# Mutating an antibody Fv against MoaD

The target was the molybdopterin synthase subunit MoaD.

Target sequence: MTKIHIPTPLRQYTGKQADVQVKGGTVGDALSDLTVKHPDLRRHLYTEEGKLRSFVNVYLNDDDVRYLQKEATAIKDGDSISIVPSIAGGGN

Starting Fv, heavy (H:) and light (L:) chains, each numbered sequentially: VH: QVQLVQSGAEVKKPGASVKVSCKASGYTSTNSDIHWVRQAPGQGLEWMGYIIIRRGETSYHQNFKDRVTMTRDTSISTAYMELSRLRSDDTAVYYCARYIIPRRTDEYSVIWGQGTTVTVSS VL: DIVMSQSPSSLSASVGDRVTITCKSSQSLFSPSFGINLLAWYQQKPGKSPKLLIYWASTRASGVPDRFSGSGSGTDFTLTISSLQPEDFATYYCQQEYKGITFGQGTKLEIK

Here is the predicted structure of the unmutated complex.
């Protein structure tokens, strides 16, 4: 099981949970499981085309997954995923 | 992690280059971006760009893209900003700033260096 | 660039006064992904680095006194100081982080 840390502004969509336990072998699988458990999150994280929104950064432990294999980045038990707002991300 | 300490004041002639250092005291700067912001005398703040310390990757504001180079040396926790082909209107205080991205226990914060005065005069 | 316009450029006030400073952006700073506005407020004293006061338009940074508050959304934002203290006389800047980073031109707050 892997844990996803939910940023404060989105906790209204996870029953005010700060952390959600998820399953999956990749970051993408984990995020998909999150949105199955909490469907109201999906439109905040993904475009209608199913792509992660540009203002959404995802970290695996301390690493930004954009600089790993993005959503294909492998995860293991005990890993922690964080969803965070981008800084300057809309224009960069 | 508590402080960013910048190199000392510089006096340069037009056409020269300046390289300002920004040393993070107390930690490795993993997962931090170092932004560079300048302030001309009596003027407001002007963002120049950033470097991702872990990866060395940069994003420059269009106004500086042709003249600025941002680098880092992770072994000494130091970021650098070099501005070339200096003009008199490049006279400013140059700041480095570290944005700490809020994750599990961290709060959003911004740590600023003390500033480096660069004077460009003939 | 997203242009940030502050008002007023300067003002004079007395200790104990309530002060408001406004900031307008040339486009919306609202992020639908997080339901937040990507705007921050900074304080800067002469010869010193800026200090973060408010982020996401209305969230007070750690260690910032309760008398500082931020409000607004979209393109219109306000910093409020509810009861001025002697240490609050400084220049204040808004900053957007929606697309690159842009600062407002500043508002100088002087003692009356």
């Amino acid at each position: 099981m892997t844990k996803i840390h939910i940023p404060t502004p989105l906790r209204q969509y996870t029953g005010k949970q700060a952390d959600v336990q998820v399953k999956g072998g990749t970051v993408g699988d984990a995020l998909s499981d999150l949105t199955v458990k909490h469907p109201d999150l999906r439109r905040h994280l993904y475009t209608e085309e199913g792509k992660l929104r540009s203002f959404v950064n995802v970290y695996l432990n301390d690493d930004d997954v954009r600089y790993l294999q993005k959503e294909a980045t492998a995860i293991k038990d005990g890993d922690s995923i964080s969803i965070v707002p981008s800084i300057a991300g809309g224009g960069n | 992690q508590v402080q960013l300490v910048q190199s000392g004041a510089e006096v340069k002639k037009p056409g020269a280059s300046v390289k300002v250092s920004c040393k993070a005291s107390g930690y490795t700067s993993t997962n931090s971006d170092i932004h560079w912001v300048r302030q001309a005398p009596g003027q407001g703040l002007e963002w120049m760009g950033y470097i991702i310390i872990r990866r060395g990757e940069t994003s420059y504001h269009q106004n500086f893209k042709d003249r600025v180079t941002m680098t880092r040396d992770t072994s000494i926790s130091t970021a650098y900003m070099e501005l070339s082909r200096l003009r008199s209107d490049d006279t400013a205080v140059y700041y480095c700033a570290r944005y700490i991205i809020p994750r599990r226990t961290d709060e959003y914060s911004v740590i600023w260096g003390q500033g480096t005065t660069v004077t460009v005069s003939s | 660039d997203i242009v940030m316009s502050q008002s007023p450029s300067s003002l004079s006030a007395s200790v104990g006064d309530r002060v408001t400073i406004t900031c307008k952006s040339s486009q919306s700073l609202f992020s639908p992904s997080f339901g937040i506005n990507l705007l921050a407020w900074y304080q800067q004293k002469p010869g010193k680095s800026p200090k973060l006061l408010i982020y996401w338009a209305s969230t007070r940074a750690s260690g910032v006194p309760d008398r500082f508050s931020g409000s607004g959304s979209g393109t219109d934002f306000t910093l409020t100081i509810s009861s001025l203290q002697p240490e609050d006389f400084a220049t204040y800047y808004c900053q957007q982080e929606y697309k690159g980073i842009t600062f407002g031109q500043g508002t100088k707050l002087e003692i009356k």

All structures and outcomes described here were computed rather than measured, and real binding may differ.

## Step 1: L:S31N

The predicted verdict on L:S31N was essentially unchanged binding, and the starting design remained the parent. In CDR-L1, serine had only grazed target F55 (target residues carry no chain prefix), whereas the longer asparagine packed against it. H:R104 also reached target N61, but L:L38 left F55 and hydrogen bonds from H:R55 and L:P32 were lost, so gains and losses may have cancelled.

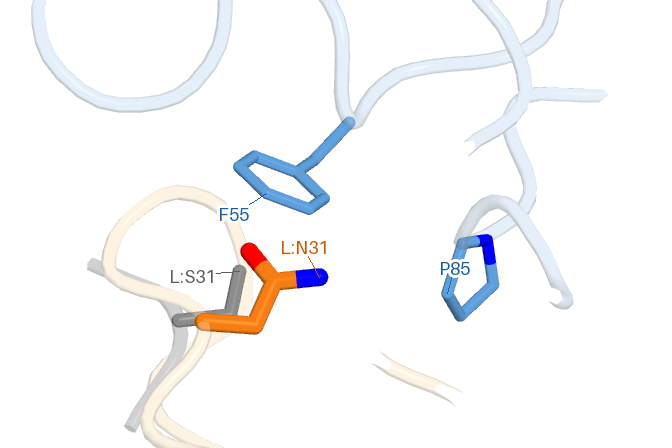
L:S31N beside target F55 and P85, with the old side chain gray, the new one orange and target residues blue. In every panel, a dashed line is a polar contact in that particular model; the discussion ignores those that don't recur across predictions.

## Step 2: L:E97R

Predicted affinity fell sharply after L:E97R, and the parent was kept. This CDR-L3 glutamate had rested against target I87 while its backbone hydrogen-bonded to that of A88. The arginine variant could not be placed reliably on the target. A longer side chain of opposite charge may have disturbed this close approach of main chains.

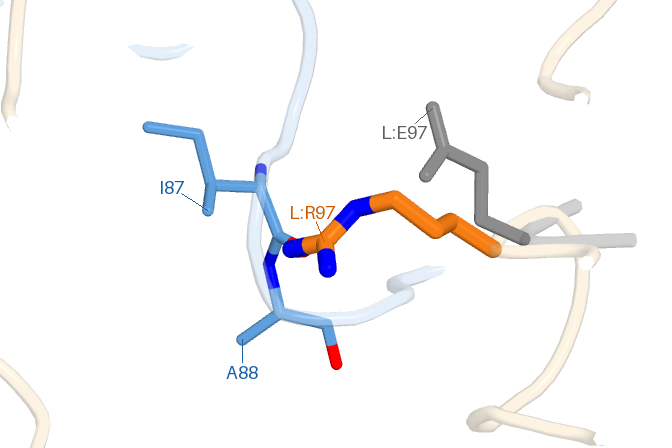
L:E97R with target I87 and A88.

## Step 3: H:R104L

The H:R104L variant kept roughly the parent's computed affinity and was not adopted. The CDR-H3 arginine had brushed target H5 and S80, and leucine made similarly faint contact with D62 and S82. A hydrogen bond from H:R55 to Y67 was lost. Neither side chain at H:104 seemed to contribute much.

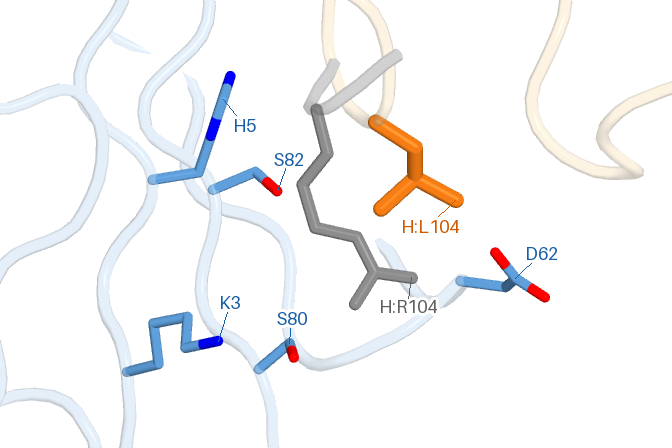
H:R104L with target H5, D62, S80 and S82.

## Step 4: H:E57G

With H:E57G in place, the design was predicted to match the parent, which was retained. The CDR-H2 glutamate had lain against target Y67, while glycine made no lasting contact. Removing the whole side chain at little cost suggested that this packing was dispensable.

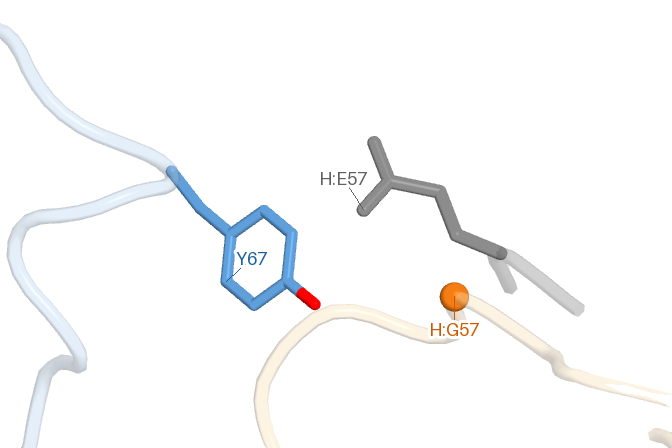
H:E57G with target Y67.

## Step 5: H:R55Y

For H:R55Y, the computed verdict was improved binding, and the variant became the parent. Arginine at this CDR-H2 position had packed against target Y67 and hydrogen-bonded to its backbone. Tyrosine kept the Y67 packing, extended it to D64 and bonded to the D64 backbone instead, although H:I52 loosened from Y67. A rigid ring tipped with a hydroxyl probably suited this patch because it supplied both a broad surface and a hydrogen bond, with less flexibility to surrender than arginine.

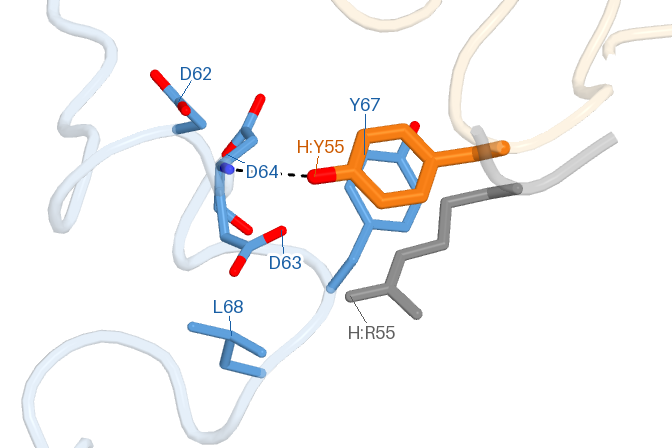
H:R55Y with target D62, D63, D64, Y67 and L68.

## Step 6: H:R104K

Modelled affinity was maintained after H:R104K, and the mutation was not carried forward. In the new parent, H:R104 packed against target N61, hydrogen-bonded to its backbone and formed a salt bridge with D62. Lysine preserved the charge but exchanged these contacts for a bond from its own backbone to target H5. The loop apparently had alternative arrangements of similar value.

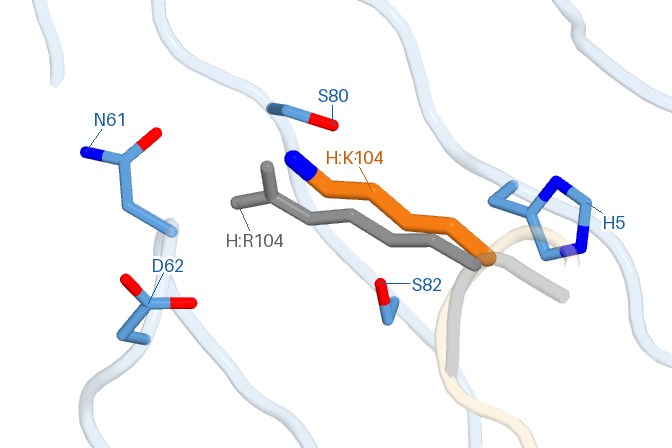
H:R104K with target H5, N61 and D62.

## Step 7: H:I52F

The H:I52F variant lost predicted affinity and was set aside. Isoleucine in CDR-H2 had lightly touched target Y67, and phenylalanine touched Y59 just as lightly. These contacts did not explain the loss, though the larger ring may have fitted poorly among neighbouring binder residues.

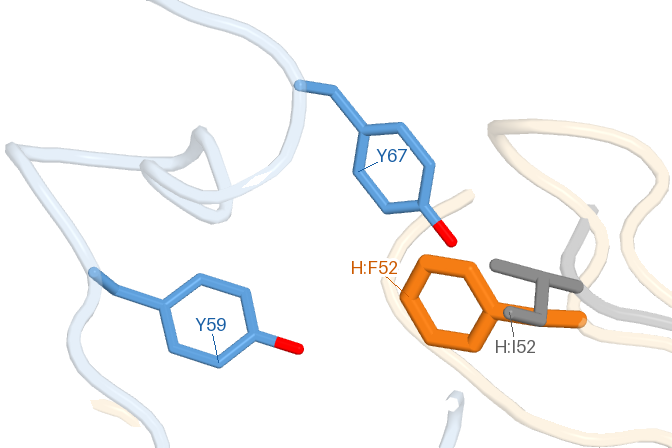
H:I52F with target Y59 and Y67.

## Step 8: H:P102E and L:G100V

With H:P102E and L:G100V together, the design was expected to bind about as well as the parent, which stayed in place. In CDR-H3, proline had skimmed target V84, and glutamate found no steady partner. In CDR-L3, valine preserved glycine's main-chain hydrogen bond with target A88, an interaction that requires no particular side chain. Elsewhere, new contacts with target T8, F55 and P85 may have offset packing lost by L:I36, L:W56 and L:E97.

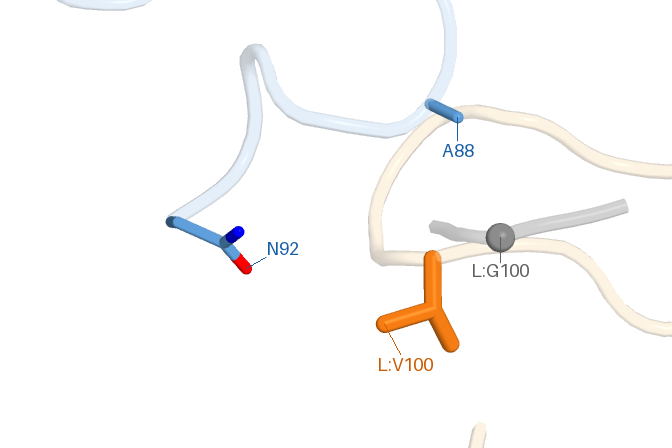
L:G100V with target A88 and N92.

## Step 9: L:F34T and L:I36N

The verdict on L:F34T with L:I36N was greatly reduced binding in the prediction, and both were discarded. In CDR-L1, L:F34 had nestled among target P7, L10, V56, I83, V84 and P85, while L:I36 covered P9 and P85. No dependable complex emerged for the variant. Smaller, polar side chains were probably a poor match for this hydrophobic surface, although the loss could not be assigned to either alone.

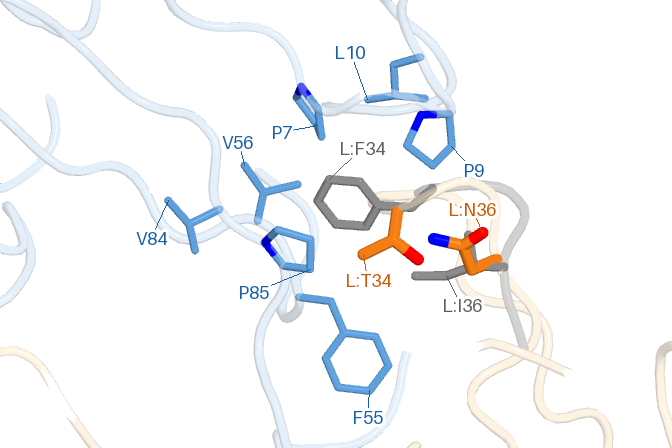
L:F34T and L:I36N with target P7, P9, L10, V56, V84 and P85.

## Step 10: H:R103N and L:F34K

Computed affinity dropped steeply following H:R103N and L:F34K, so the parent stood. H:R103 in CDR-H3 had formed a salt bridge with target D62, packed against Y59 and V84, and hydrogen-bonded to H5, N61 and S82. The variant's position on the target was uncertain. Asparagine could not supply the salt bridge, and lysine would have brought a charge to the nonpolar site of L:F34, so either could have contributed.

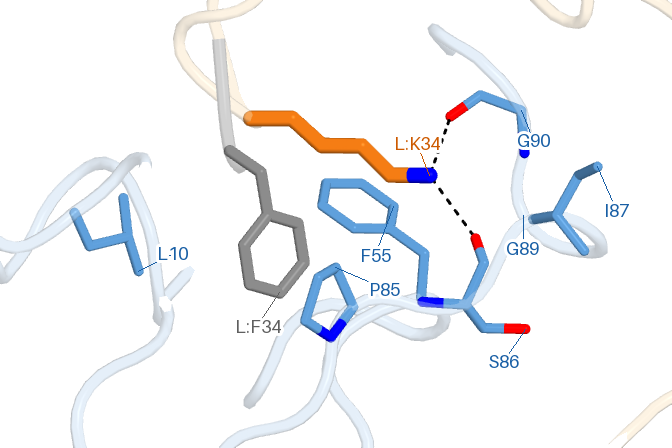
L:F34K with target L10, F55, P85 and I87.

## Step 11: L:S31D

The L:S31D variant gained greatly in predicted affinity and became the parent. Aspartate packed against target F55, which serine had scarcely reached. In the heavy chain, the H:R104 backbone gained a hydrogen bond to target H5, while H:D106 lost a salt bridge with R11.

Packing alone seemed insufficient to explain the gain, because the similarly sized asparagine had also reached F55 in step 1 without benefit, albeit in an earlier parent. The negative charge may have mattered, perhaps by influencing the shape of CDR-L1, but no charged partner appeared among the aspartate's target contacts.

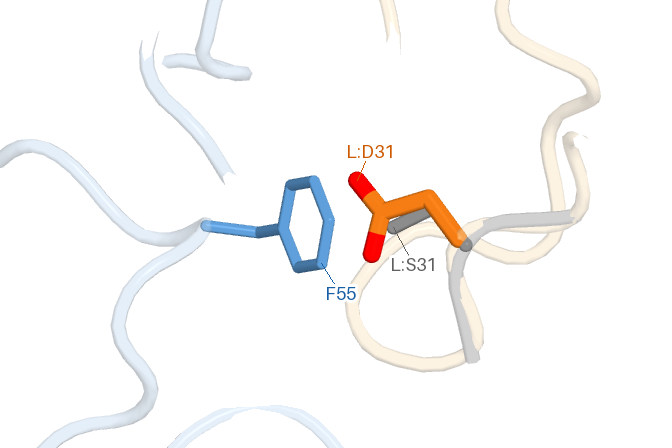
L:S31D with target F55.

## Step 12: L:L38F

When L:L38F was introduced, the parent was predicted to be much the better binder and was kept. The CDR-L1 leucine had packed against target F55, and phenylalanine reached both F55 and P85. H:D106 also gained bonds to target T8 and R11, while H:R104 lost its bond to H5. These contacts gave no clear reason for so large a loss. The added bulk may have crowded the loop even as it touched more of the target.

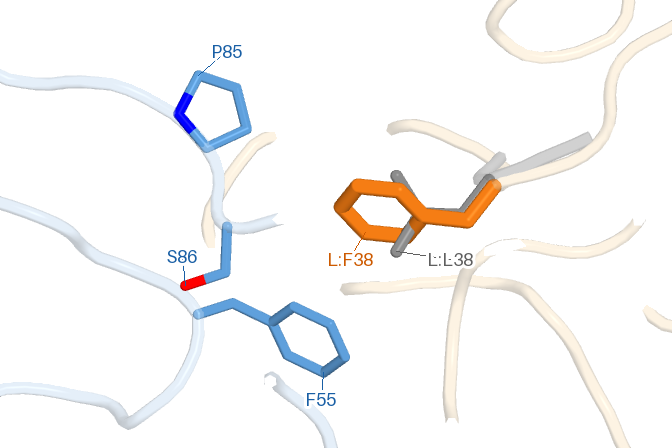
L:L38F with target F55, P85 and S86.

## Step 13: L:F34S and L:Y98S

The modelled verdict on L:F34S with L:Y98S was far weaker binding, and neither was retained. Of the hydrophobic cluster around the phenylalanine, L:S34 reached only target P85. In CDR-L3, L:S98 gave up the tyrosine's packing against F55 and made a main-chain hydrogen bond with G89. CDR-L1 also shifted, with L:P32 replacing L:D31 against F55 and L:S33 meeting V56. The new contacts apparently could not compensate for the missing aromatic rings.

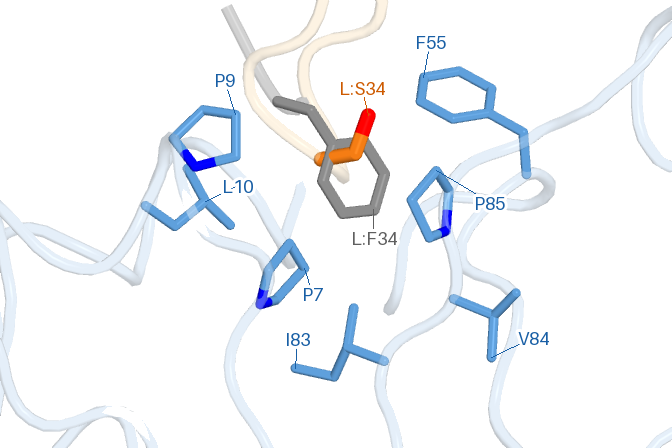
L:F34S with target P7, L10, F55, I83, V84 and P85.

## Step 14: L:D31N

Relative to the parent, predicted affinity decreased after L:D31N, so aspartate stayed. Both side chains packed against target F55. With asparagine, L:L38 left F55 and H:R104 lost its bond to target H5, while H:D106 engaged H5 and R11. Because the mutation removed a charge with little change in shape, it supported the inference that the carboxylate mattered.

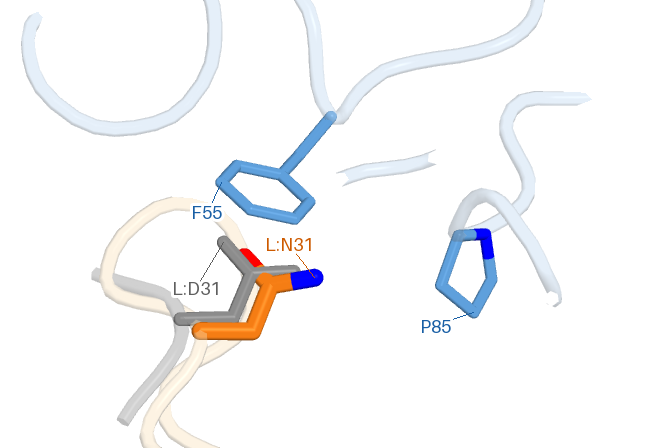
L:D31N with target F55 and P85.

## Step 15: H:R103L and L:D31N

The variant carrying H:R103L and L:D31N lost computed affinity and was dropped. Leucine still lay against target Y59 and engaged S82 through packing and a backbone hydrogen bond, but it lacked the arginine's V84 contact and D62 salt bridge. L:N31 remained against F55. Since L:D31N had been unfavourable alone, this step did not establish a separate cost for losing the salt bridge.

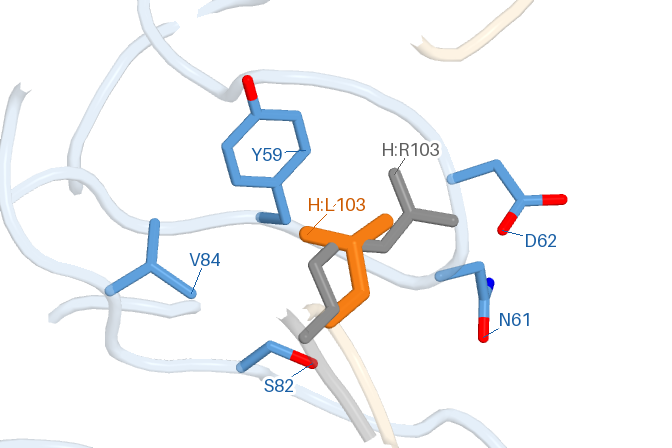
H:R103L with target Y59, D62, S82 and V84.

## Step 16: H:I101V and L:F34R

Once H:I101V and L:F34R were made, the parent was expected to bind far better than the variant and was retained. H:I101 in CDR-H3 had packed against target V84 and I87, and L:F34 had filled its hydrophobic site. The variant yielded no trustworthy binding geometry. A charged arginine in that site seemed a likelier cause than trimming isoleucine to valine, but the mutations were not tested separately.

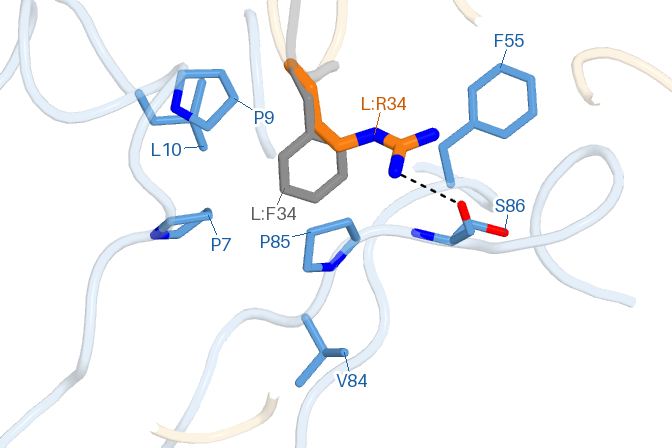
L:F34R with target P7, P9, L10, V84 and P85.

## Step 17: H:P102D and H:D106G

The predicted verdict on H:P102D with H:D106G was improved binding, and both were carried forward. H:D102 only grazed target V84, as proline had. H:G106 came lightly against P7, V84 and P85, where aspartate had held no steady contact.

The clearer changes involved their CDR-H3 neighbours. The H:R104 backbone bonded to target R11, H:T105 paired its backbone with that of T8, and H:E107 also hydrogen-bonded to T8. In exchange, H:R104 lost its hydrogen bond to H5 and salt bridge with D62, and H:E57 lost a hydrogen bond to Y67. Removing a proline and adding a glycine may have freed the loop to settle near T8, though neither mutation could be credited alone.

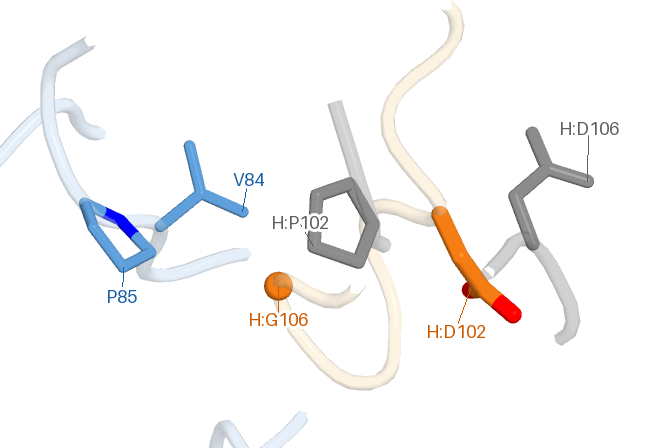
H:P102D and H:D106G with target V84 and P85, the old binder superimposed on the new pose.

## Step 18: H:Y55I and L:F34L

Modelled affinity decreased sharply following H:Y55I and L:F34L, and the parent was kept. H:I55 still packed against target Y67 but lost the tyrosine's packing and hydrogen bond at D64. L:L34 reached only target L10 and P85. H:I101 gained contact with P85, but H:E57 left Y67 and the CDR-H3 bonds to T8 disappeared. Both replacements were nonpolar, which suggested that hydrophobicity alone could not substitute for the aromatic side chain at one or both positions.

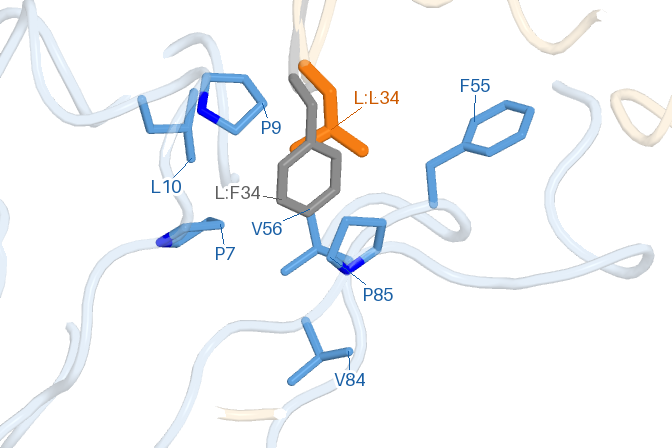
L:F34L with target P7, L10, V56, V84 and P85.

## The design carrying H:R55Y, H:P102D, H:D106G and L:S31D

The best design overall came from step 17. It had a confidently modelled interface and was predicted to bind far better than the starting Fv.

Final sequence: VH: QVQLVQSGAEVKKPGASVKVSCKASGYTSTNSDIHWVRQAPGQGLEWMGYIIIRYGETSYHQNFKDRVTMTRDTSISTAYMELSRLRSDDTAVYYCARYIIDRRTGEYSVIWGQGTTVTVSS VL: DIVMSQSPSSLSASVGDRVTITCKSSQSLFDPSFGINLLAWYQQKPGKSPKLLIYWASTRASGVPDRFSGSGSGTDFTLTISSLQPEDFATYYCQQEYKGITFGQGTKLEIK

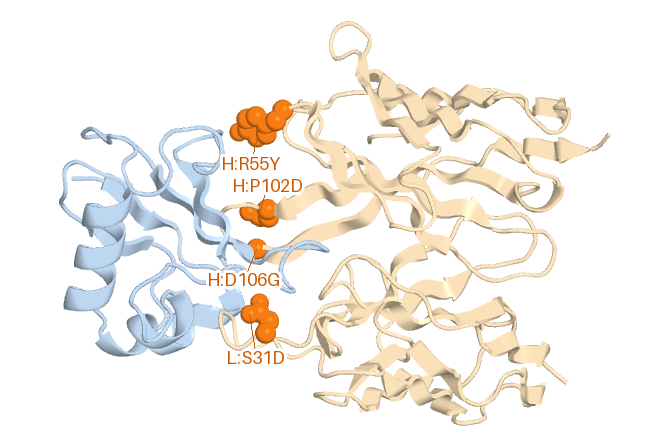
The whole final complex, with the target pale blue, the binder pale orange and side chains that differ from the start as orange spheres.

## What the predictions favoured against MoaD

The predictions favoured phenylalanine at L:34, seated among target P7, L10, V56, I83, V84 and P85. Every variant that replaced it fared far worse, although each carried a second mutation. Beside target F55, they preferred aspartate to serine or asparagine at L:31, and leucine to phenylalanine at L:38. L:E97 held target I87 and A88, supported at I87 by the hydrophobic side chains of H:Y99, H:I101 and H:Y108.

In the heavy chain, they favoured tyrosine at H:55, spanning target D64 and Y67, and the pairing of H:D102 with H:G106, with which CDR-H3 bonded to T8 and R11. H:R54 and H:R103 complemented the acidic D63 and D62, though their individual worth was not isolated. H:57 and H:104 tolerated the replacements tried.

The changes to avoid were smaller or charged residues at L:34, arginine at L:97, and phenylalanine at L:38 or H:52. Additional contacts did not by themselves signal stronger predicted binding, which appeared to depend on matching shape and charge at each site.